The surface this nanobody covered was a largely hydrophobic patch of helices and adjoining loops on a phosphopantetheine attachment site domain from Fontibacillus. All structures and binding changes described here came from computation, and none was observed in an experiment.

Target sequence: MNNTVYATIEATEIELLKIWRQLLNREVIDTTSNFFTLGCHSLLLVQAIEMIENKFNIRLSFETLLENLTIKDLVTVLHRESNGKVLIHETSNDNKKILNLLSDLDSLED

Starting nanobody (VHH): QVQLQESGGGLVQAGGSLRLSCAASGNTSSLYDMGWYRQAPGKEREFVAAIFLDLYTKYADSVKGRFTISRDNAKNTVYLQMNSLKPEDTAVYYCASLGQSYWGQGTQVTVSS

Modelled complex:
Amino acid sequence: MNNTVYATIEATEIELLKIWRQLLNREVIDTTSNFFTLGCHSLLLVQAIEMIENKFNIRLSFETLLENLTIKDLVTVLHRESNGKVLIHETSNDNKKILNLLSDLDSLED
Amino acid sequence: QVQLQESGGGLVQAGGSLRLSCAASGNTSSLYDMGWYRQAPGKEREFVAAIFLDLYTKYADSVKGRFTISRDNAKNTVYLQMNSLKPEDTAVYYCASLGQSYWGQGTQVTVSS
């Protein structure tokens, strides 16, 4: 069973926002702001490359990231690199939590 | 706490060369990304060159092939080698740490025709 799903542009942006919220420990991030203006340094950007590969199964080079320094730019890059078929790798823990909650609710109905 | 001090500016004729230096002092171990910016009179400060992780470099289109950024970690110093200088390169040149907002005070470069 494949635990990946196709992503819209909006879903891709949401996942990138989650990555940058974690990297910067910040809830509000302007998707059009340059990463260095947001306070990133290159070690965080190396970590971002790994997190993007884990989520999307696409490994960006550091040079590509330096040419595309906003979340909006990276959405475009990811969809270009995948010919418009960006895949998101689901985390099994989140899916198990949702399924368990739904299962618990069904048994209470009975 | 980081201090950045530029040097090496001056007056040079078009076609000439200068080498700018940026000496860093203080707690420099977290300066992963260093760059050069410039500001001409009446213009906004603009990006010139950057070096990331002592390895990757990026240049403004206007200086590609003429300018070279480099770094000597033993001296905590970043360099900008400027060749084939043009009058439009006239500006105050600032050294900066990208992401941490440390700036030098600037060094004047004047290129005469």
């Amino acid at each position: 069973m494949n635990n990946t799903v196709y992503a819209t542009i909006e879903a891709t942006e949401i996942e990138l926002l989650k990555i940058w919220r974690q990297l910067l420990n910040r809830e509000v991030i302007d998707t059009t702001s340059n990463f260095f203006t947001l306070g990133c340094h290159s070690l965080l950007l190396v970590q971002a490359i790994e997190m993007i590969e884990n989520k999307f199964n696409i490994r960006l080079s550091f040079e590509t990231l330096l040419e595309n320094l906003t979340i909006k730019d990276l959405v475009t890059v990811l969809h270009r690199e995948s010919n418009g078929k960006v895949l998101i790798h689901e985390t099994s823990n989140d899916n198990k939590k949702i399924l368990n909650l739904l299962s618990d609710l069904d048994s209470l109905e009975d | 706490q980081v201090q950045l001090q530029e040097s090496g500016g001056g007056l040079v004729q078009a076609g000439g060369s200068l080498r700018l230096s940026c000496a860093a002092s203080g707690n420099t171990s977290s300066l992963y990304d260093m760059g050069w910016y410039r500001q001409a009179p009446g213009k906004e400060r603009e990006f010139v060159a950057a070096i990331f992780l002592d390895l990757y470099t990026k240049y403004a289109d206007s200086v590609k092939g003429r300018f070279t950024i480099s770094r000597d970690n033993a001296k905590n110093t970043v360099y900008l080698q400027m060749n084939s200088l043009k009058p439009e390169d006239t500006a105050v040149y600032y050294c900066a740490s990208l992401g941490q907002s440390y700036w030098g005070q600037g060094t004047q470069v004047t290129v005469s025709s």

Numbering runs sequentially along each chain and follows no antibody scheme. Each mutant was made from the parent sequence, meaning the best design up to that point.

## Mutant 1: Tyr56Phe

Tyr56Phe removed the hydroxyl from a binder CDR2 residue that lay against target Phe62. The predicted affinity roughly equalled that of the parent sequence. The new ring touched target Phe62 and Glu63, suggesting that the hydroxyl contributed little. Tyr56 stayed.

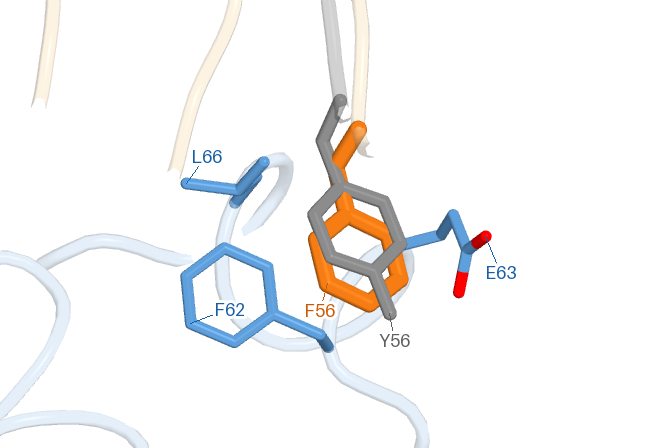
Tyr56Phe beside target Phe62, Glu63 and Leu66, with the old side chain gray, the new one orange and target residues blue. Each close-up shows one of several predicted models, with close polar atoms joined by dashes; the text goes by what most predictions agree on, which may be fewer bonds.

## Mutant 2: Tyr56Phe and Lys58Phe

Here Tyr56Phe, next to target Phe62, was paired with Lys58Phe, which replaced a CDR2 lysine hydrogen-bonded to the backbone of target Leu66. The mutant was predicted to bind less avidly than the parent sequence and was dropped. It could not be placed reliably on the target. Since Tyr56Phe alone had been neutral, the likelier culprit was Phe58, whose side chain cannot donate a hydrogen bond.

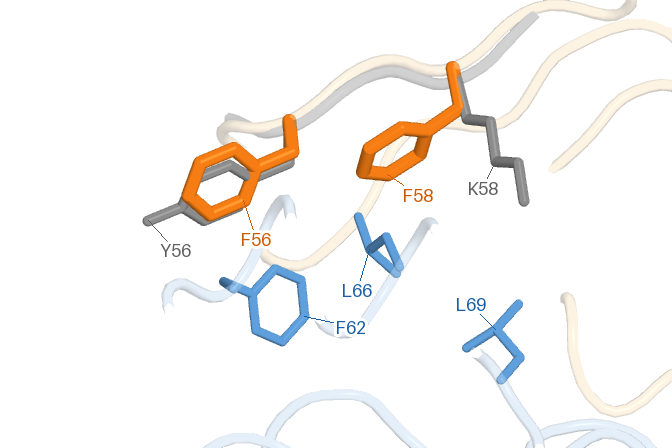
Lys58Phe and Tyr56Phe laid onto the parent pose, near target Phe62, Leu66 and Leu69.

## Mutant 3: Lys58Thr and Leu98Met

Lys58Thr shortened the residue bonded to the target Leu66 backbone, while Leu98Met changed a CDR3 contact with target Phe36. Given both, the variant was expected to surpass the parent sequence in binding, and it became the new parent.

Thr58 kept the hydrogen bond and nestled against target Phe36, Leu66 and Leu69, whereas Met98 had no consistent partner. The nanobody also shifted. Its framework Tyr37 bonded to the backbone of target Phe36, and its Phe47 met target Asn34 and Phe36. In exchange, binder Tyr32 left target His41 and Leu43, and binder Leu53 left target Ser42. The framework contacts may explain the gain, but neither substitution can be credited alone.

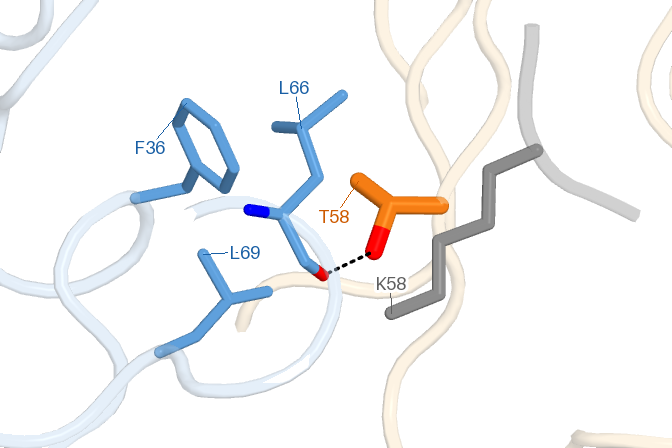
Lys58Thr with target Phe36, Leu66 and Leu69.

## Mutant 4: Asp33Glu and Phe52Ser

Asp33Glu lengthened a CDR1 residue that hydrogen-bonded to both the backbone and side chain of target Ser42. Phe52Ser removed a CDR2 ring touching target Phe36, Ser42, Phe62 and Leu66. Under these substitutions, predicted binding was far worse, and neither was kept. No dependable pose emerged. A misplaced carboxylate, lost hydrophobic packing or both could have been responsible.

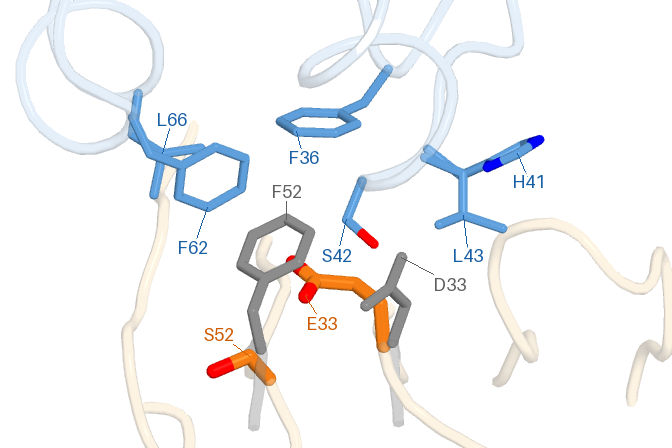
Asp33Glu and Phe52Ser laid onto the parent pose, near target Phe36, Ser42, Phe62 and Leu66.

## Mutant 5: Asp33Leu

Asp33Leu swapped the hydrogen-bonding partner of target Ser42 for a nonpolar residue of similar shape. Following this change, computed binding was greatly reduced, so Asp33 stayed. The binding geometry was uncertain, but a leucine side chain cannot accept hydrogen bonds, which probably left Ser42 without a partner.

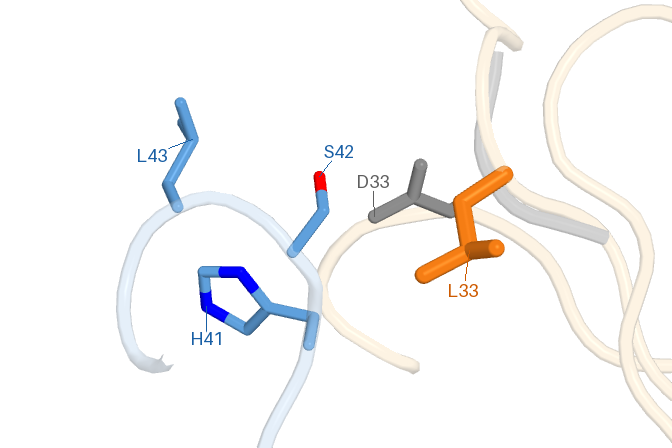
Asp33Leu laid onto the parent pose, beside target His41, Ser42 and Leu43.

## Mutant 6: Tyr56Phe

Tyr56Phe came up again in the shifted pose, where the tyrosine touched target Phe62 and Leu66. The modelled affinity about matched that of the parent sequence, which was retained. Phenylalanine preserved both contacts and added target Glu63, so the ring again seemed to matter more than its hydroxyl.

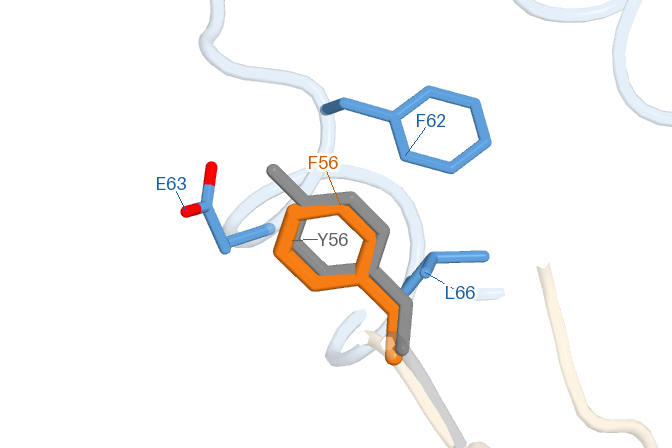
Tyr56Phe with target Phe62, Glu63 and Leu66.

## Mutant 7: Phe52Leu

Phe52Leu put a smaller, branched hydrophobe where the ring had met target Phe36, Ser42, Phe62 and Leu66. This mutant was predicted to bind far more avidly than the parent sequence and took its place.

Leu52 held on to the hydrophobic partners and gave up Ser42, while neighbouring binder Leu53 gained contact with target Ser42 and Phe62. Binder Thr58 lost its hold on target Leu66 and Leu69, hydrogen bond included. Leucine probably let CDR2 settle more snugly, enough to outweigh those losses.

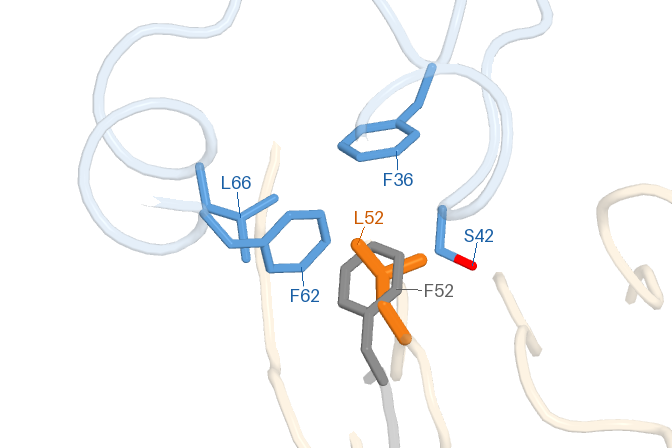
Phe52Leu among target Phe36, Ser42, Phe62 and Leu66.

## Mutant 8: Tyr56Phe

Tyr56Phe was tried alongside Leu52, with the tyrosine now resting on target Phe62, Glu63 and Leu66. The variant was expected to bind about as well as the parent sequence and was not adopted. Its contacts were the same, consistent with a dispensable hydroxyl.

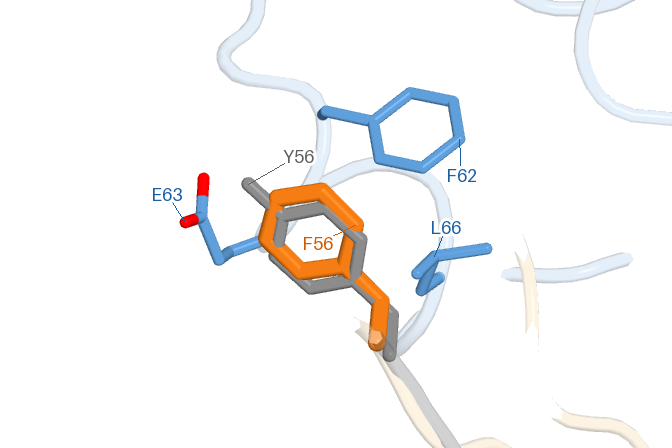
Tyr56Phe next to target Phe62, Glu63 and Leu66.

## Mutant 9: Thr58Arg and Met98Gly

Thr58Arg and Met98Gly replaced binder residues that by now both touched target Phe36. With this pair, modelled binding was much worse, and the parent sequence stood.

Arg58 lay against target Phe36 and Leu66 and bonded to the Leu66 backbone, while Gly98 only grazed target His41. Binder Gln100 gained hydrogen bonds to the backbones of target Phe36 and Thr37. However, binder Phe47 lost a backbone hydrogen bond to target Thr37, and Leu52 lost target Phe62. The new polar contacts apparently did not repay those losses and the missing methionine, though the two substitutions' effects cannot be separated.

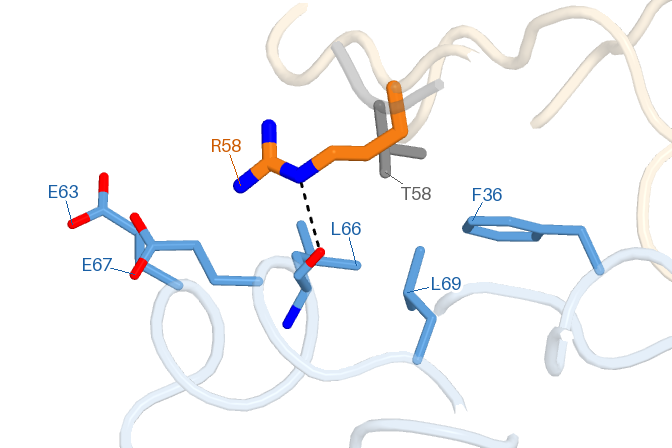
Thr58Arg with target Phe36, Glu63, Leu66, Glu67 and Leu69.

## Mutant 10: Leu52Trp

Leu52Trp enlarged the side chain seated among target Phe36, Phe62 and Leu66. Predicted binding was sharply reduced after the swap, so leucine remained. Tryptophan kept Phe36 and Leu66 but traded Phe62 for target His41, Ser42 and Leu45, and binder Phe47 came away from target Thr37. Together with Phe52Leu, this suggested that aromatic bulk hindered the fit of the surrounding interface.

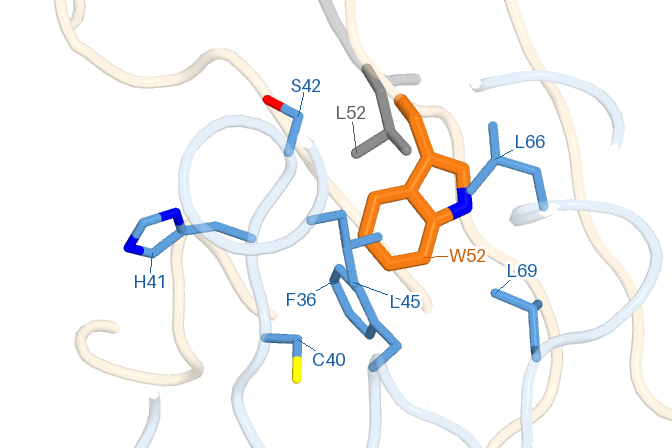
Leu52Trp with target residues including Phe36, His41, Ser42, Leu45 and Leu66.

## Mutant 11: Thr58Trp

Thr58Trp placed an indole where threonine had touched target Phe36. The computed affinity trailed far behind that of the parent sequence, and Thr58 was kept. There was no trustworthy pose to inspect, but this result and the earlier Phe58 double mutant hinted at little room for a rigid ring here.

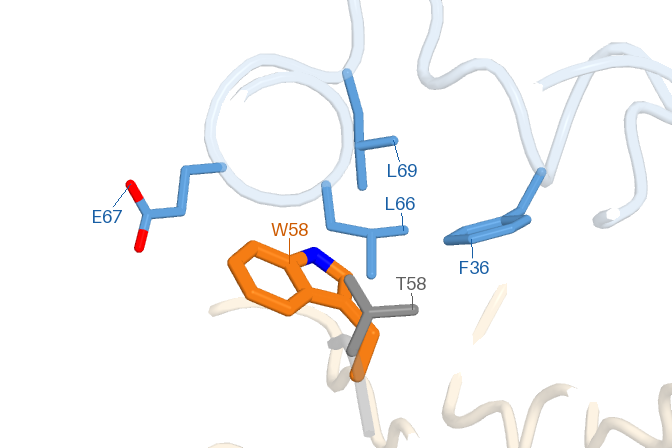
Thr58Trp laid onto the parent pose, near target Phe36, Leu66, Glu67 and Leu69.

## Mutant 12: Asp33Ser

Asp33Ser put a short, neutral polar side chain in place of the carboxylate bonded to target Ser42. The mutant was predicted to bind much less avidly than the parent sequence and was discarded. Its placement was unresolved. Serine was presumably too short to reproduce aspartate's hydrogen bonds.

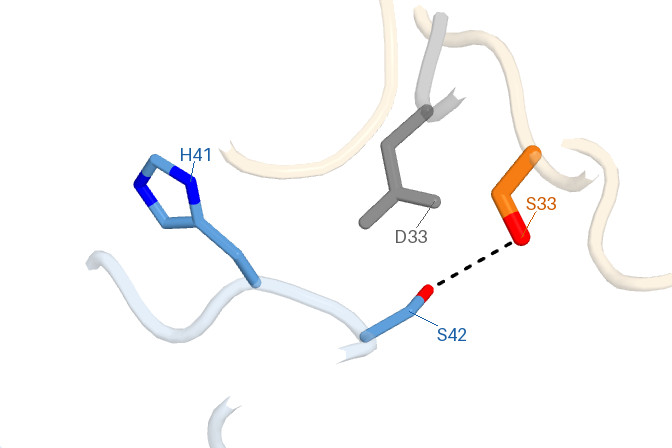
Asp33Ser laid onto the parent pose, beside target His41 and Ser42.

## Mutant 13: Met98Ser

Met98Ser made the CDR3 residue against target Phe36 small and polar. The variant was expected to fall short of the parent sequence in binding, so Met98 stayed. Serine found no lasting contact. Binder Thr58 regained target Leu66, but binder Asp61 came close to target Asp73. Lost packing on Phe36, perhaps with repulsion between those acids, was a plausible cause.

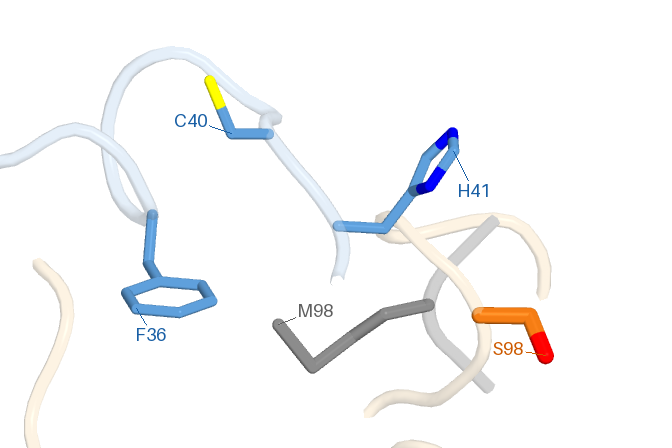
Met98Ser with target Phe36, Cys40 and His41.

## Mutant 14: Ser30Thr

Ser30Thr added a methyl group to a CDR1 residue with no persistent target contact. Under this substitution, predicted binding was essentially unaffected, and Ser30 was retained. Threonine did not engage the target either, which likely explained the indifference.

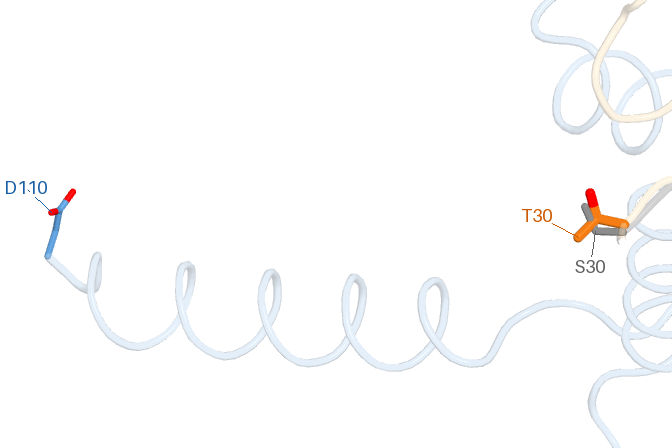
Ser30Thr with target Asp110.

## Mutant 15: Gly99Leu

Gly99Leu added a side chain in CDR3, where glycine had only brushed target His41. Following the substitution, computed binding was enhanced, and this mutant became the parent sequence. Binder Leu99 rested against target His41 and Leu43. It probably helped by burying more surface while leaving the other contacts intact.

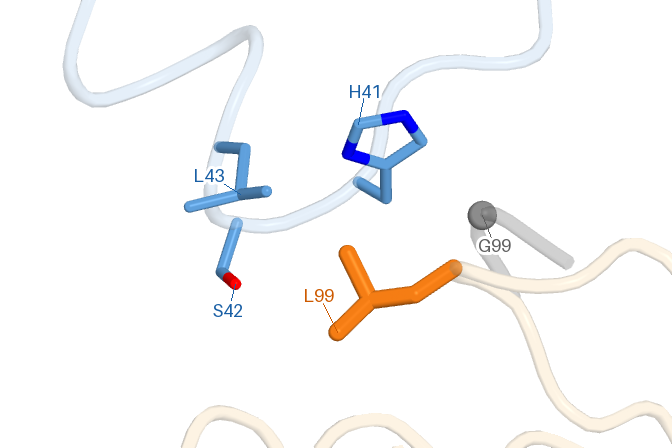
Gly99Leu with target His41, Ser42 and Leu43.

## Mutant 16: Asp33Ala

Asp33Ala deleted the carboxylate that held target Ser42. The predicted affinity fell far below that of the parent sequence, and the substitution was dropped. As with every other replacement of Asp33, no reliable pose was found, supporting the idea that its hydrogen bonds anchored the nanobody.

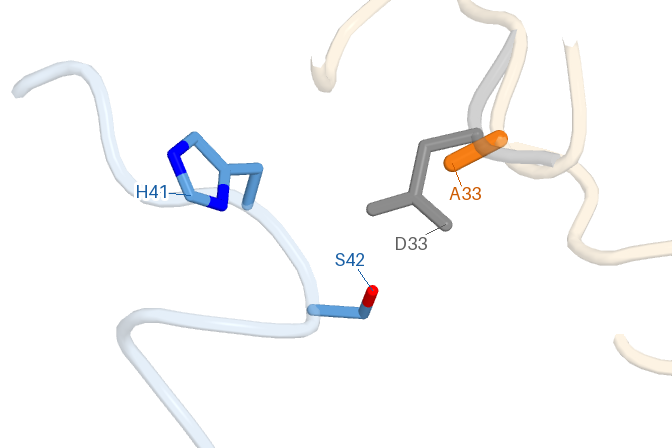
Asp33Ala laid onto the parent pose, beside target His41 and Ser42.

## Mutant 17: Leu52Met and Met98His

Leu52Met altered the contact with target Phe36, Phe62 and Leu66, and Met98His altered another with Phe36. The mutant was expected to bind far less avidly than the parent sequence, so neither was kept. Both new residues retained those partners, Met52 added target Ser42, and binder Thr58 reached target Leu66 and Leu69. The contacts did not explain the drop, and neither substitution was tested alone.

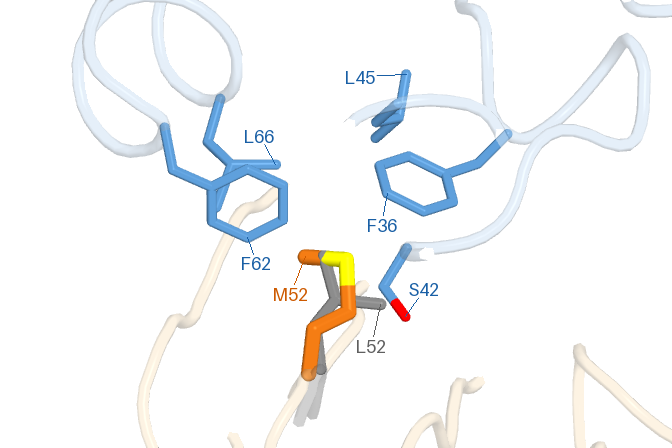
Leu52Met among target Phe36, Ser42, Leu45, Phe62 and Leu66.

## Mutant 18: Tyr56Ser

Tyr56Ser kept a hydroxyl but removed the ring lying on target Phe62, Glu63 and Leu66. Given this change, the variant was predicted to fall far short of the parent sequence in binding, and Tyr56 stayed. The pose moved, leaving Ser56 only glancing contact with Asn95 and Leu99 of the target, and binder Leu53 lost target Ser42 and Phe62. Since phenylalanine had been tolerated, the ring was probably what steadied this part of CDR2.

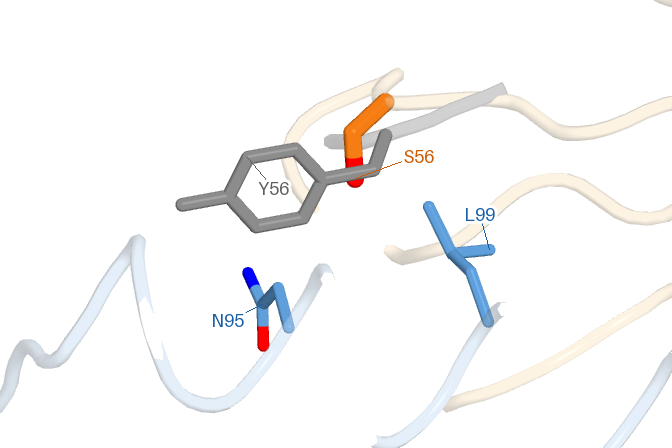
Tyr56Ser near target Asn95 and Leu99, with the parent binder laid onto the mutant's pose.

## The resulting design

The best design overall was mutant 15, carrying Phe52Leu, Lys58Thr, Leu98Met and Gly99Leu. It was predicted to bind far better than the starting nanobody, and its interface was modelled with confidence.

Final sequence: QVQLQESGGGLVQAGGSLRLSCAASGNTSSLYDMGWYRQAPGKEREFVAAILLDLYTTYADSVKGRFTISRDNAKNTVYLQMNSLKPEDTAVYYCASMLQSYWGQGTQVTVSS

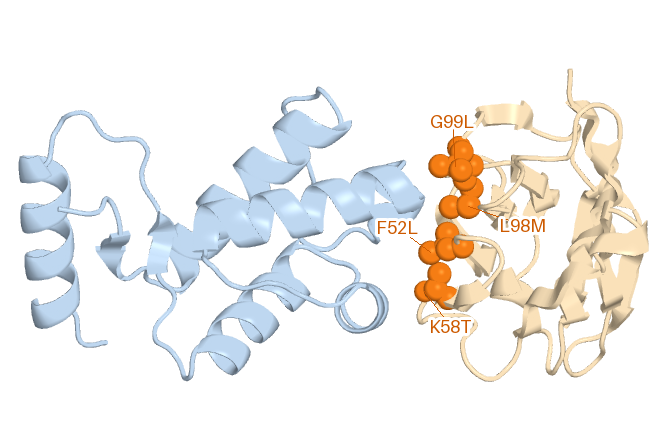
The whole final complex, with the target pale blue, the binder pale orange and side chains that differ from the start as orange spheres.

For this target, the predictions favored a precise polar anchor beside well-fitted hydrophobic packing. The anchor was binder Asp33, bonded to target Ser42. The patch formed by target Phe36, Phe62 and Leu66 was best served by leucine at binder position 52 and tyrosine or phenylalanine at 56, supported by Leu53. Binder Tyr37, Phe47, Thr58 and Met98 gathered around target Phe36, and leucine at binder position 99 extended the interface onto target His41 and Leu43.

The predictions argued against replacing Asp33, putting bulky aromatics at 52 or 58, and trimming 56 or 98 down to a very small side chain.